# Antibody Fv variants against peroxiredoxin AHP1

The target was peroxiredoxin AHP1 from Saccharomycetaceae: MSDLVNKKFPAGDYKFQYIAISQSDADSESCKMPQTVEWSKLISENKKVIITGAPAAFSPTCTVSHIPGYINYLDELVKEKEVDQVIVVTVDNPFANQAWAKSLGVKDTTHIKFASDPGCAFTKSIGFELAVGDGVYWSGRWAMVVENGIVTYAAKETNPGTDVTVSSVESVLAHL

The starting Fv, numbered sequentially along each chain, was: VH: QITLKESGPTLVKPTQTLTLTCTFSGFGMTFSAIGVSWIRQPPGKALEWLASIGGDDSKTYNPSLKSRLTVTKDTSKNQVVLTMTNMDPVDTATYYCARIAPTIFDYWGQGTLVTVSS VL: DIQMTQSPSSLSTSVGDRVTITCRASQDISELLAWYQQKPGKAPKLLIYDADELQSGVASRFSGSGSGTDFTFTISSLQPEDVATYFCQQTLRPPFTFGQGTKLEIK

Folding the sequences together gives this model.
């Protein structure tokens, strides 16, 4: 467990971008513009938030093993566990993240958002980045639960390229 | 300007059900993290949190009283309603409604004294 | 449940004096503590949140400090309008719990 647990979510002035998907345009290409969201505002408005970081959009482990779990369990998370938002974080641009979300079957972003962390800024601020060489950073593979603005679960994978253990939806569900 | 006001009976007999209404203005209940809570204070004693309801209709209850409490809202009227069953003289208290955001009670109603006596 | 214990239960001091009230949590709550003022016959008013953050519109003579389990509320120079009961609250998680209060009076 990270030493972030039982402390205020460390939102700082960090922001993310995402592009909304609605049921009316889920199967079409969209030229919607990215929306900028302050982490502080998201957390101040939503009582229970799951955040999960992944190294890259469209990569094999993220696309097959990690993120589909959150999508498959989304109804249970929202309806039975009262989760307001699931935020999937990568350092990829918001257009890539939206395309990835659509490819995984996301039909609307009311309760799940695929967030671009520009410059890996937020992810690095919490120590969950992955250094990939030549001064380049991606997100590691991690999960966090924020309840009432307070971090109640935070864990990252030691081997983010292959492992989906503490970052899995099953591990988050067991904590809820 | 954010305001909250409690209304309901001031005298209740033992075993009866108490129903209190909180009417609020100056904020909406659109976000799950912003809500209305009920807190009571027996005369000369500490505050006791009873229940909260968020903008998404999520409800949280004090476990020691959960079987006796129901909180609901009517967003069209800006009202939150507390129901507390099987009232007893030990439940005599001033009952407050307050805005919760999300763990801090930043605006309070004036309170209403409810006396439970046979 | 997280228990909150305040001391002293009552305090009588003079206008202009420094007032100190303490609050102890039964377990580590980080900085997640609020202080409220309740004047006689009135509802509580939030003064301080996150242990040391002053709520908007609150006089600068009020301050708070602490983390973990031990917290302190201070009035730097007591004013006549500060006669009230003061409560702490843990803001970490439900059930939200309050200290029993400290009644402050002027000699």
């Amino acid at each position: 467990m990270s030493d972030l647990v039982n402390k205020k979510f460390p939102a700082g002035d960090y922001k993310f971008q995402y592009i909304a998907i609605s049921q009316s345009d889920a199967d079409s290409e969209s030229c919607k513009m990215p929306q900028t969201v302050e982490w502080s505002k998201l957390i101040s408005e939503n009582k229970k938030v799951i955040i999960t970081g992944a190294p890259a959009a469209f990569s094999p482990t993220c696309t097959v093993s990690h993120i589909p779990g959150y999508i498959n369990y989304l109804d249970e998370l929202v309806k039975e566990k009262e989760v307001d938002q699931v935020i999937v974080v990568t350092v990829d641009n918001p257009f890539a993240n939206q395309a990835w979300a659509k490819s995984l079957g996301v039909k609307d972003t009311t309760h799940i958002k695929f967030a671009s962390d520009p410059g890996c800024a937020f992810t690095k601020s919490i120590g969950f980045e992955l250094a990939v060489g030549d001064g380049v950073y991606w997100s590691g593979r991690w999960a966090m639960v924020v309840e009432n603005g307070i971090v109640t679960y935070a864990a990252k994978e030691t081997n983010p390229g292959t492992d989906v253990t503490v970052s899995s939806v099953e591990s988050v569900l067991a904590h809820l | 300007q954010i305001t909250l006001k409690e209304s309901g009976p001031t005298l209740v007999k033992p075993t009866q059900t108490l129903t209190l209404t909180c009417t609020f203005s100056g904020f909406g209940m659109t976000f799950s993290a912003i809500g209305v809570s009920w807190i009571r204070q027996p005369p000369g004693k500490a505050l006791e949190w009873l229940a909260s309801i968020g903008g998404d209709d999520s409800k949280t209850y004090n476990p020691s009283l959960k079987s006796r409490l129901t909180v609901t809202k009517d967003t069209s009227k800006n009202q939150v309603v507390l129901t507390m069953t099987n009232m007893d003289p030990v439940d005599t208290a001033t009952y407050y409604c307050a805005r919760i955001a999300p763990t801090i009670f930043d605006y309070w109603g004036q309170g209403t004294l409810v006396t439970v006596s046979s | 449940d997280i228990q909150m214990t305040q001391s002293p239960s009552s305090l009588s001091t003079s206008v202009g004096d420094r007032v100190t009230i303490t609050c102890r949590a039964s377990q580590d709550i980080s900085e997640l503590l609020a202080w409220y003022q309740q004047k006689p016959g009135k509802a509580p008013k939030l003064l301080i949140y996150d242990a040391d953050e002053l709520q908007s519109g609150v006089a600068s003579r009020f301050s708070g400090s602490g983390s973990g389990t031990d917290f302190t509320f201070t009035i730097s120079s007591l004013q006549p309008e500060d006669v009230a009961t003061y409560f702490c609250q843990q803001t970490l998680r439900p059930p939200f719990t309050f200290g029993q209060g400290t009644k402050l009076e002027i000699k």

Every structure and outcome here came from a computational prediction of the interface, and none was measured at the bench.

## The light chain and the heavy-chain loops beside it

For this binder, light-chain Asp50→Glu was predicted to hinder binding severely. Asp50, in CDR-L2, had rested against target Lys8 and formed a salt bridge with it. With glutamate there, the Fv could no longer be placed on the target with confidence. The charge was unchanged, so the likely trouble was reach: an extra methylene may have carried the carboxylate out of position.

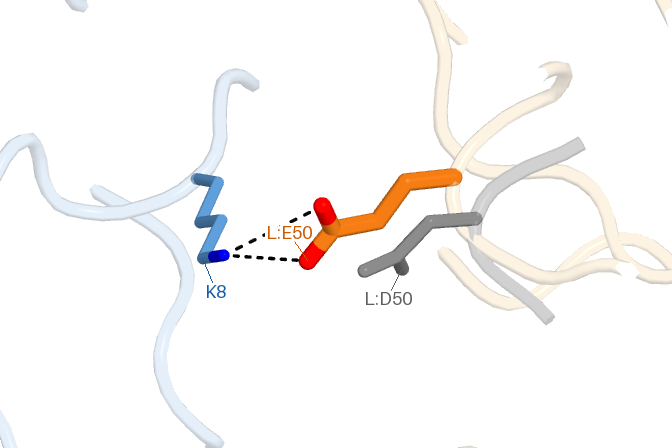
Light-chain Asp50→Glu beside target Lys8, with the old side chain in gray, the new one in orange and the target's residues in blue. Dashes in these pictures mark polar contacts in a single prediction; only those that persist from model to model count as bonds in the text.

With heavy-chain Thr60→Asp/Thr103→Pro engineered in, the Fv was modelled as a far looser partner. Thr60 in CDR-H2 had only grazed target Lys47, while Thr103 in CDR-H3 had leaned on target Asn148. The candidate gave no reliable binding mode. Proline could have distorted CDR-H3, but its effect could not be separated from that of the new charge.

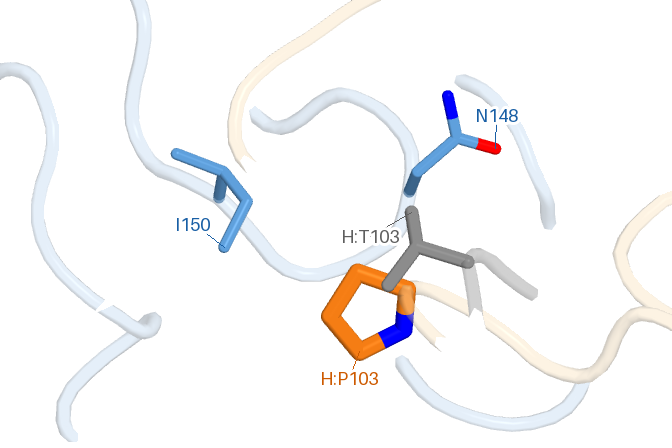
Heavy-chain Thr103→Pro, with target Asn148 and Ile150.

Binding was computed for light-chain Leu32→Val, which hurt it badly. In CDR-L1, Leu32 had nestled against target Lys8 and Ile150, and with valine the docking became uncertain. Valine is also hydrophobic, but it is shorter and branches closer to the backbone, so it probably could not cover the same surface.

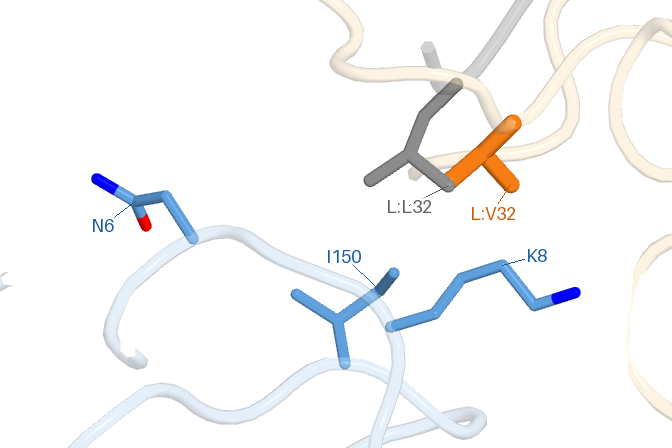
Light-chain Leu32→Val among target Asn6, Lys8 and Ile150.

Swapped into the running best, still the starting Fv, heavy-chain Gly54→Trp/Ser58→Trp greatly impaired predicted binding. Both CDR-H2 positions had faced target Lys47, Gly54 brushing it and Ser58 hydrogen bonding to it. No trustworthy pose emerged. Two indole rings may have been too much bulk for that spot, though neither could be blamed individually.

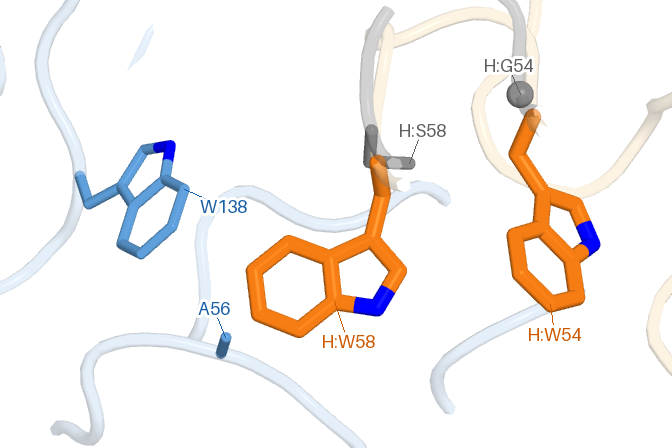
Heavy-chain Gly54→Trp/Ser58→Trp, with the old binder laid onto the new pose and target Ala56 and Trp138 drawn.

With heavy-chain Asp56→His/light-chain Leu32→Glu, expected binding went sharply down. Asp56 had sat close to the like charge of target Asp84, and Leu32 against target Lys8 and Ile150. The new arrangement was too uncertain to read. A carboxylate beside Ile150 would plausibly be unwelcome, even with a lysine nearby, but the histidine may also have contributed.

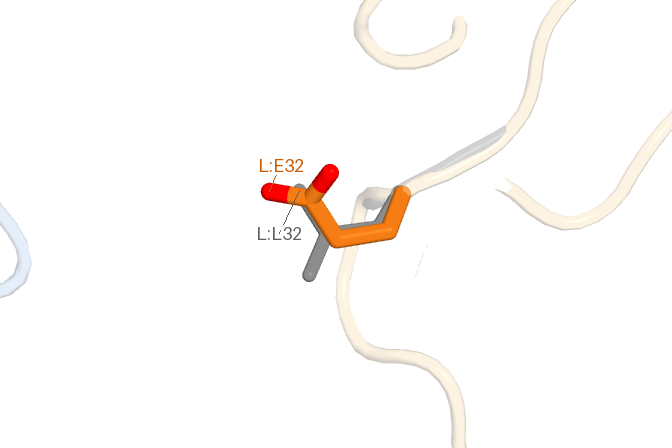
Light-chain Leu32→Glu, with the old binder laid onto the new pose and no target residue near enough to draw.

## CDR-H3 and CDR-H2, from target Ile43 to Lys47

Heavy-chain Pro102→Gln helped this binder's predicted binding greatly, and the candidate became the running best. Proline had simply lain against target Asn148. Glutamine kept that contact and added a hydrogen bond to the backbone of target Ile43, in a helix. Its flexible amide offers hydrogen bonding that a proline ring cannot, which probably explained the gain, although freeing the CDR-H3 backbone may have mattered too.

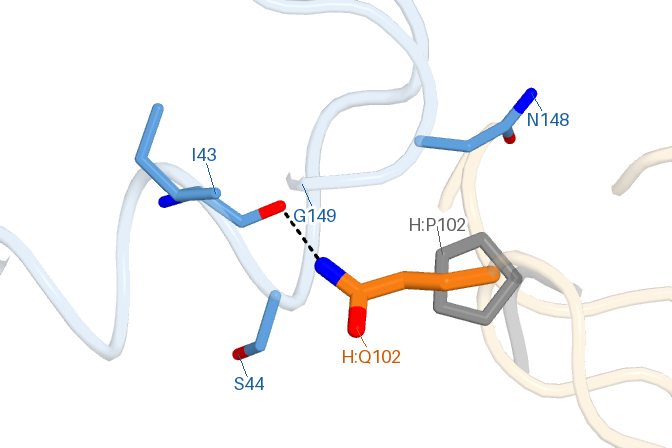
Heavy-chain Pro102→Gln, with target Ile43, Ser44, Asn148 and Gly149.

When heavy-chain Gly54→Trp alone was built into that design, the target was predicted to find it a looser partner. The indole lay against target Lys47, which glycine had hardly reached, and heavy-chain Asp56 gained a salt bridge to the same lysine. These favorable-looking contacts did not explain the loss, and the change was set aside.

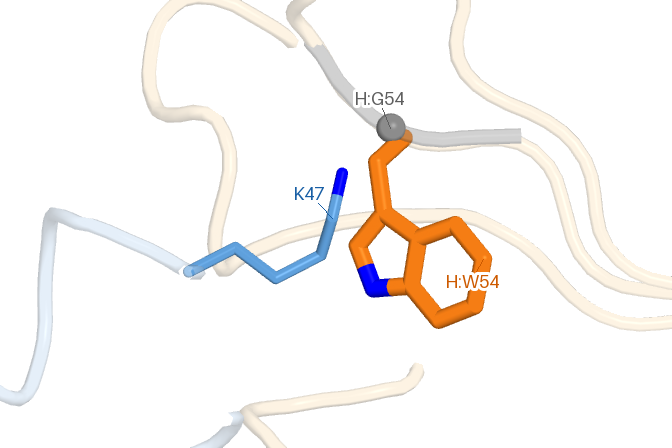
Heavy-chain Gly54→Trp next to target Lys47.

Binding was next evaluated for heavy-chain Ala101→His, which helped in the prediction and was carried forward. Alanine had made no consistent contact with the target, whereas histidine hydrogen bonded to the backbone of target Ser44. A longer, polar side chain seemed to extend the hold of CDR-H3 on the helix. The salt bridge between heavy-chain Asp56 and target Lys47 appeared here too, but it had just accompanied a loss, making it the less persuasive explanation.

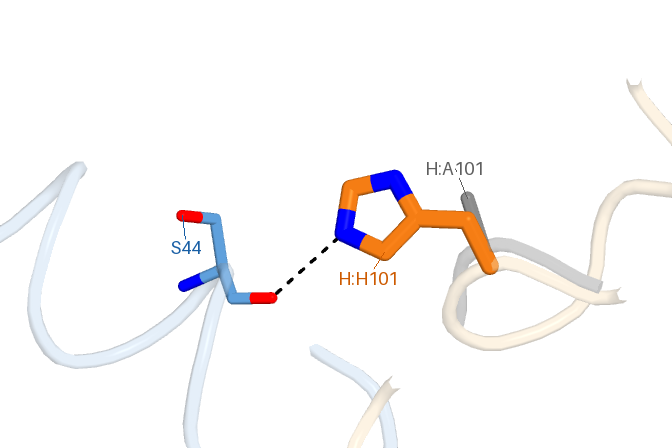
Heavy-chain Ala101→His beside target Ser44.

Swapped into the running best, now carrying His101 and Gln102, heavy-chain Gly54→Trp did not appreciably alter modelled binding and was not kept. Tryptophan again turned a glancing contact with target Lys47 into a fuller one. Its earlier cost evidently depended on the surrounding sequence, but in neither setting was covering that lysine enough to help.

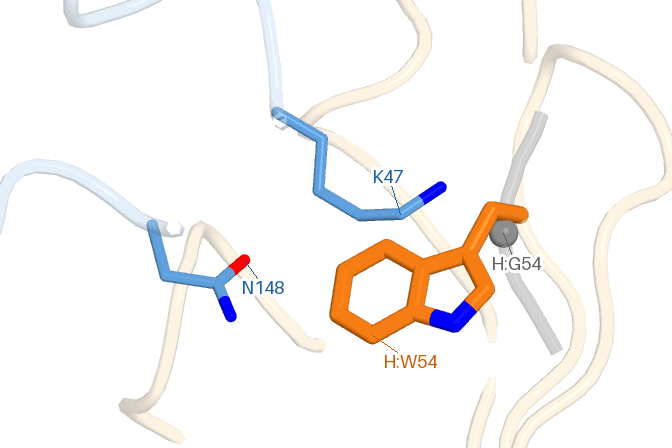
Heavy-chain Gly54→Trp, with target Lys47 and Asn148.

With heavy-chain Gln102→Thr/Thr103→Ile, predicted binding fell steeply. Both original residues had touched target Asn148, and Gln102 had supplied the hydrogen bond to the target's Ile43 backbone. The candidate had no dependable pose. Threonine was probably too short to stand in for glutamine, though losing the hydroxyl at 103 could also have counted.

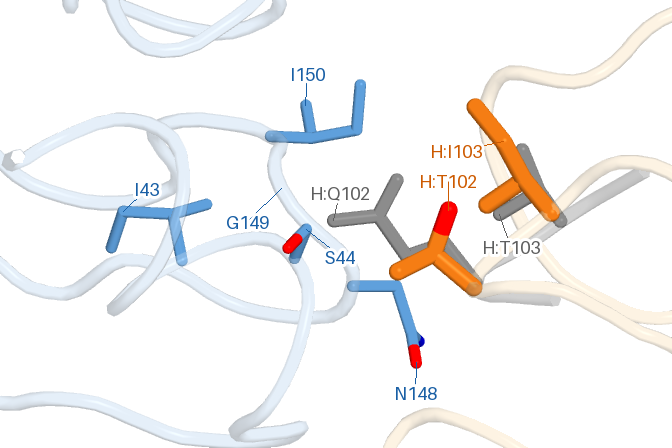
Heavy-chain Gln102→Thr/Thr103→Ile, with target Ile43, Ser44, Asn148, Gly149 and Ile150.

## CDR-H1 and CDR-H2, around target Glu45 and Asp84

For this binder, heavy-chain Phe31→Pro hindered computed binding. Phenylalanine in CDR-H1 had rested on target Glu45, and proline did the same, so the contacts gave no clear reason. The adjacent heavy-chain Ser32 and Ala33 hydrogen bonded to Glu45 backbone to backbone, and proline's rigid ring may have strained that stretch of loop.

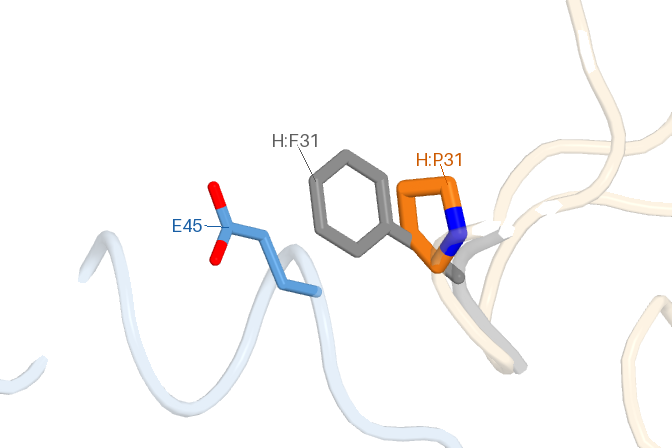
Heavy-chain Phe31→Pro beside target Glu45.

Engineering in heavy-chain Gly54→Trp/Asp56→Lys made the Fv a tighter predicted partner, and both changes joined the running best. Asp56 had paired with target Lys47 while sitting close to the negative charge of target Asp84. Lys56 instead formed a salt bridge with Asp84, and Trp54 lay along Lys47. Heavy-chain Ser58 moved its hydrogen bond from Lys47 to target Glu82 while still touching the lysine, and light-chain Ser30 came against target Lys7.

Since Trp54 alone had been neutral in the same background, the gain pointed to the charge reversal, which presumably replaced a repulsion with an attraction. Lys56 was never tried without Trp54, however, so the two may have cooperated.

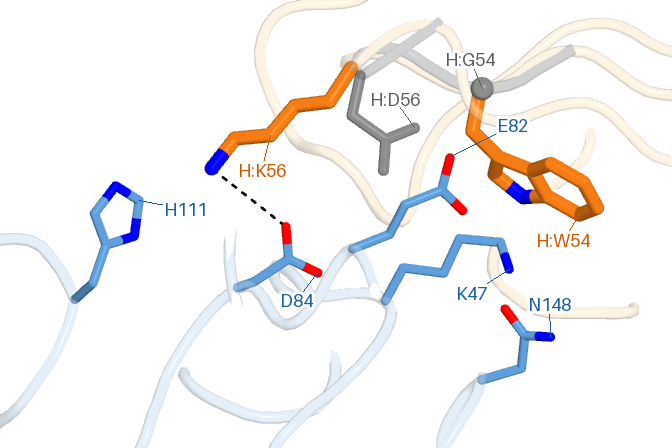
Heavy-chain Gly54→Trp/Asp56→Lys, with target Lys47, Glu82, Asp84, His111 and Asn148.

Placed in the new running best, heavy-chain Phe31→Lys left expected binding about the same. Lysine stayed against target Glu45 and added a salt bridge to it, but also came near the like charge of target Lys41, and heavy-chain Ser32 lost its backbone hydrogen bond with Glu45. The gains and losses may have cancelled, and phenylalanine stayed.

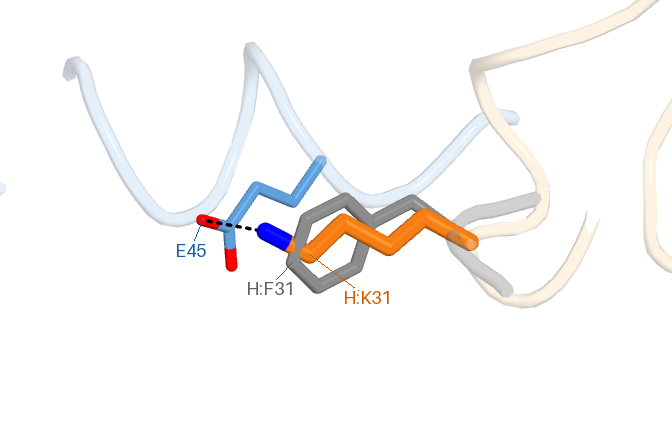
Heavy-chain Phe31→Lys beside target Glu45.

Binding was computed for heavy-chain Phe31→Val/Gly55→Ala, which neither helped nor hurt. Valine preserved the contact with target Glu45, and position 55 in CDR-H2 had no lasting contact before or after. Heavy-chain Ser32 gained a hydrogen bond to the Glu45 backbone and light-chain Leu92 met target Ile150, without evident benefit. An aromatic ring at 31 appeared dispensable, but neither change was kept.

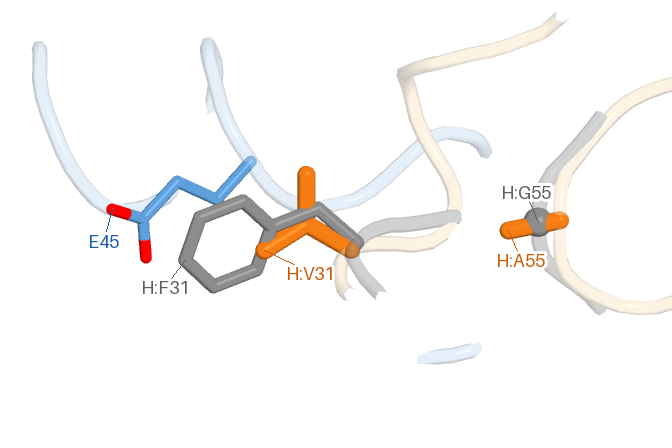
Heavy-chain Phe31→Val/Gly55→Ala, with target Glu45.

With heavy-chain Lys56→Arg, predicted binding stayed put. Arginine maintained the salt bridge to target Asp84 and added a hydrogen bond to the backbone of target Val83. The positive charge that the two side chains share seemed to be what counted, and the running best retained lysine.

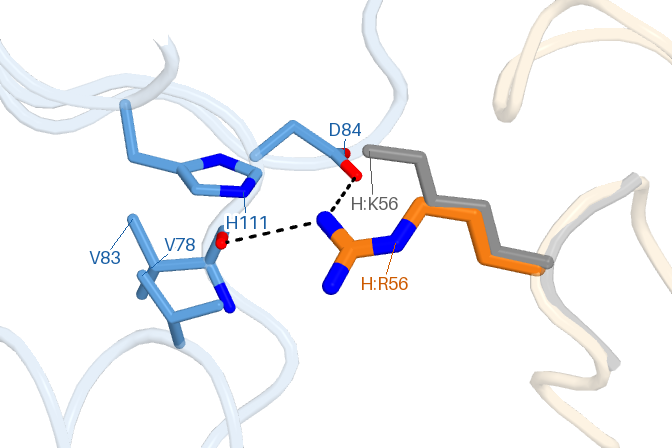
Heavy-chain Lys56→Arg, with target Val78, Val83, Asp84 and His111.

Heavy-chain Phe31→Leu was modelled as binding-neutral for this binder and was not adopted. Leucine took the ring's place against target Glu45. Light-chain Leu92 gained contact with target Ile150, while the backbone hydrogen bond between heavy-chain Ser32 and Glu45 dropped out. An aliphatic side chain apparently served as well as an aromatic one.

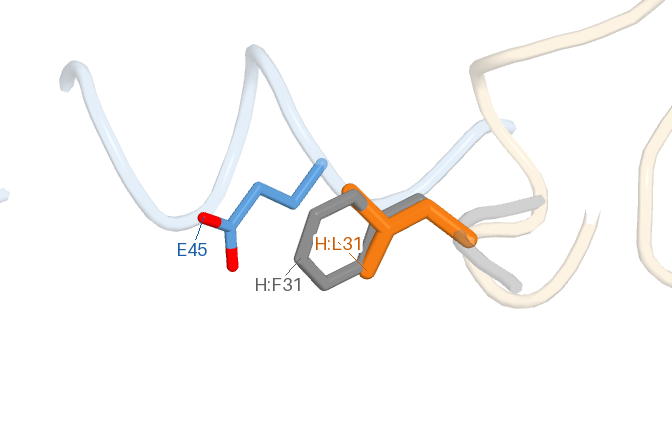
Heavy-chain Phe31→Leu beside target Glu45.

With heavy-chain Phe31→Met/light-chain Arg93→Gln engineered in, the target was predicted to find an essentially unchanged partner. Methionine lay against target Glu45 as phenylalanine had, and heavy-chain Ser32 again lost its backbone hydrogen bond there. Position 93 in CDR-L3 made no steady contact as either residue, which may be why removing its charge was tolerated. The running best stood.

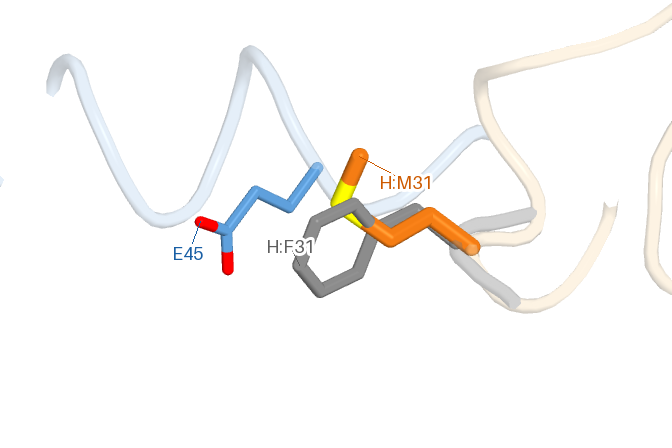
Heavy-chain Phe31→Met beside target Glu45.

## The interface as a whole

The best design overall carried heavy-chain Gly54→Trp/Asp56→Lys/Ala101→His/Pro102→Gln with the original light chain. Its interface was modelled with confidence, and it was predicted to bind far better than the starting Fv.

Its sequence was: VH: QITLKESGPTLVKPTQTLTLTCTFSGFGMTFSAIGVSWIRQPPGKALEWLASIWGKDSKTYNPSLKSRLTVTKDTSKNQVVLTMTNMDPVDTATYYCARIHQTIFDYWGQGTLVTVSS VL: DIQMTQSPSSLSTSVGDRVTITCRASQDISELLAWYQQKPGKAPKLLIYDADELQSGVASRFSGSGSGTDFTFTISSLQPEDVATYFCQQTLRPPFTFGQGTKLEIK

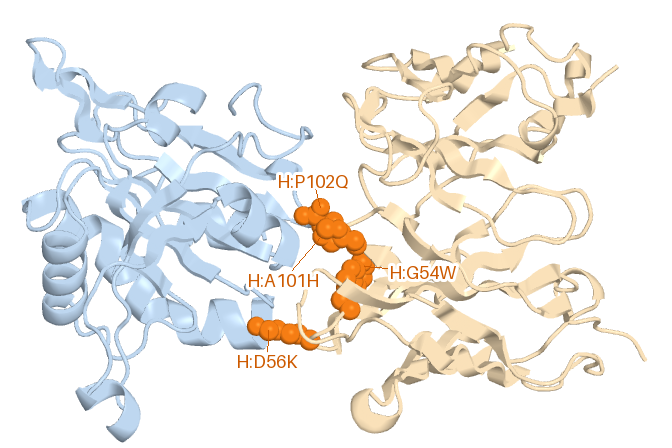
The whole final complex, with the target in pale blue, the binder in pale orange and the side chains that differ from the start as orange spheres.

Against this surface of AHP1, the predictions favored polar CDR-H3 side chains long enough to reach the helix backbone: heavy-chain Gln102 for target Ile43 and His101 for target Ser44. In CDR-H2 they favored a positive charge at heavy-chain 56, lysine or arginine, opposite target Asp84, with Trp54 as a companion that brought no gain alone. The target's Lys8 and Ile150 were best served, among the few options tried, by a short acid at light-chain 50 and a full-length leucine at light-chain 32. CDR-H1 engaged target Glu45 through the backbone of heavy-chain Ser32 and Ala33, while position 31 accepted aromatic, aliphatic and basic side chains.

The predictions argued against proline at heavy-chain 31, lengthening light-chain Asp50 and shortening light-chain Leu32. They also disfavored tryptophans at both heavy-chain 54 and 58, and both paired changes that replaced heavy-chain Thr103, so keeping that threonine against target Asn148 looked the safer choice.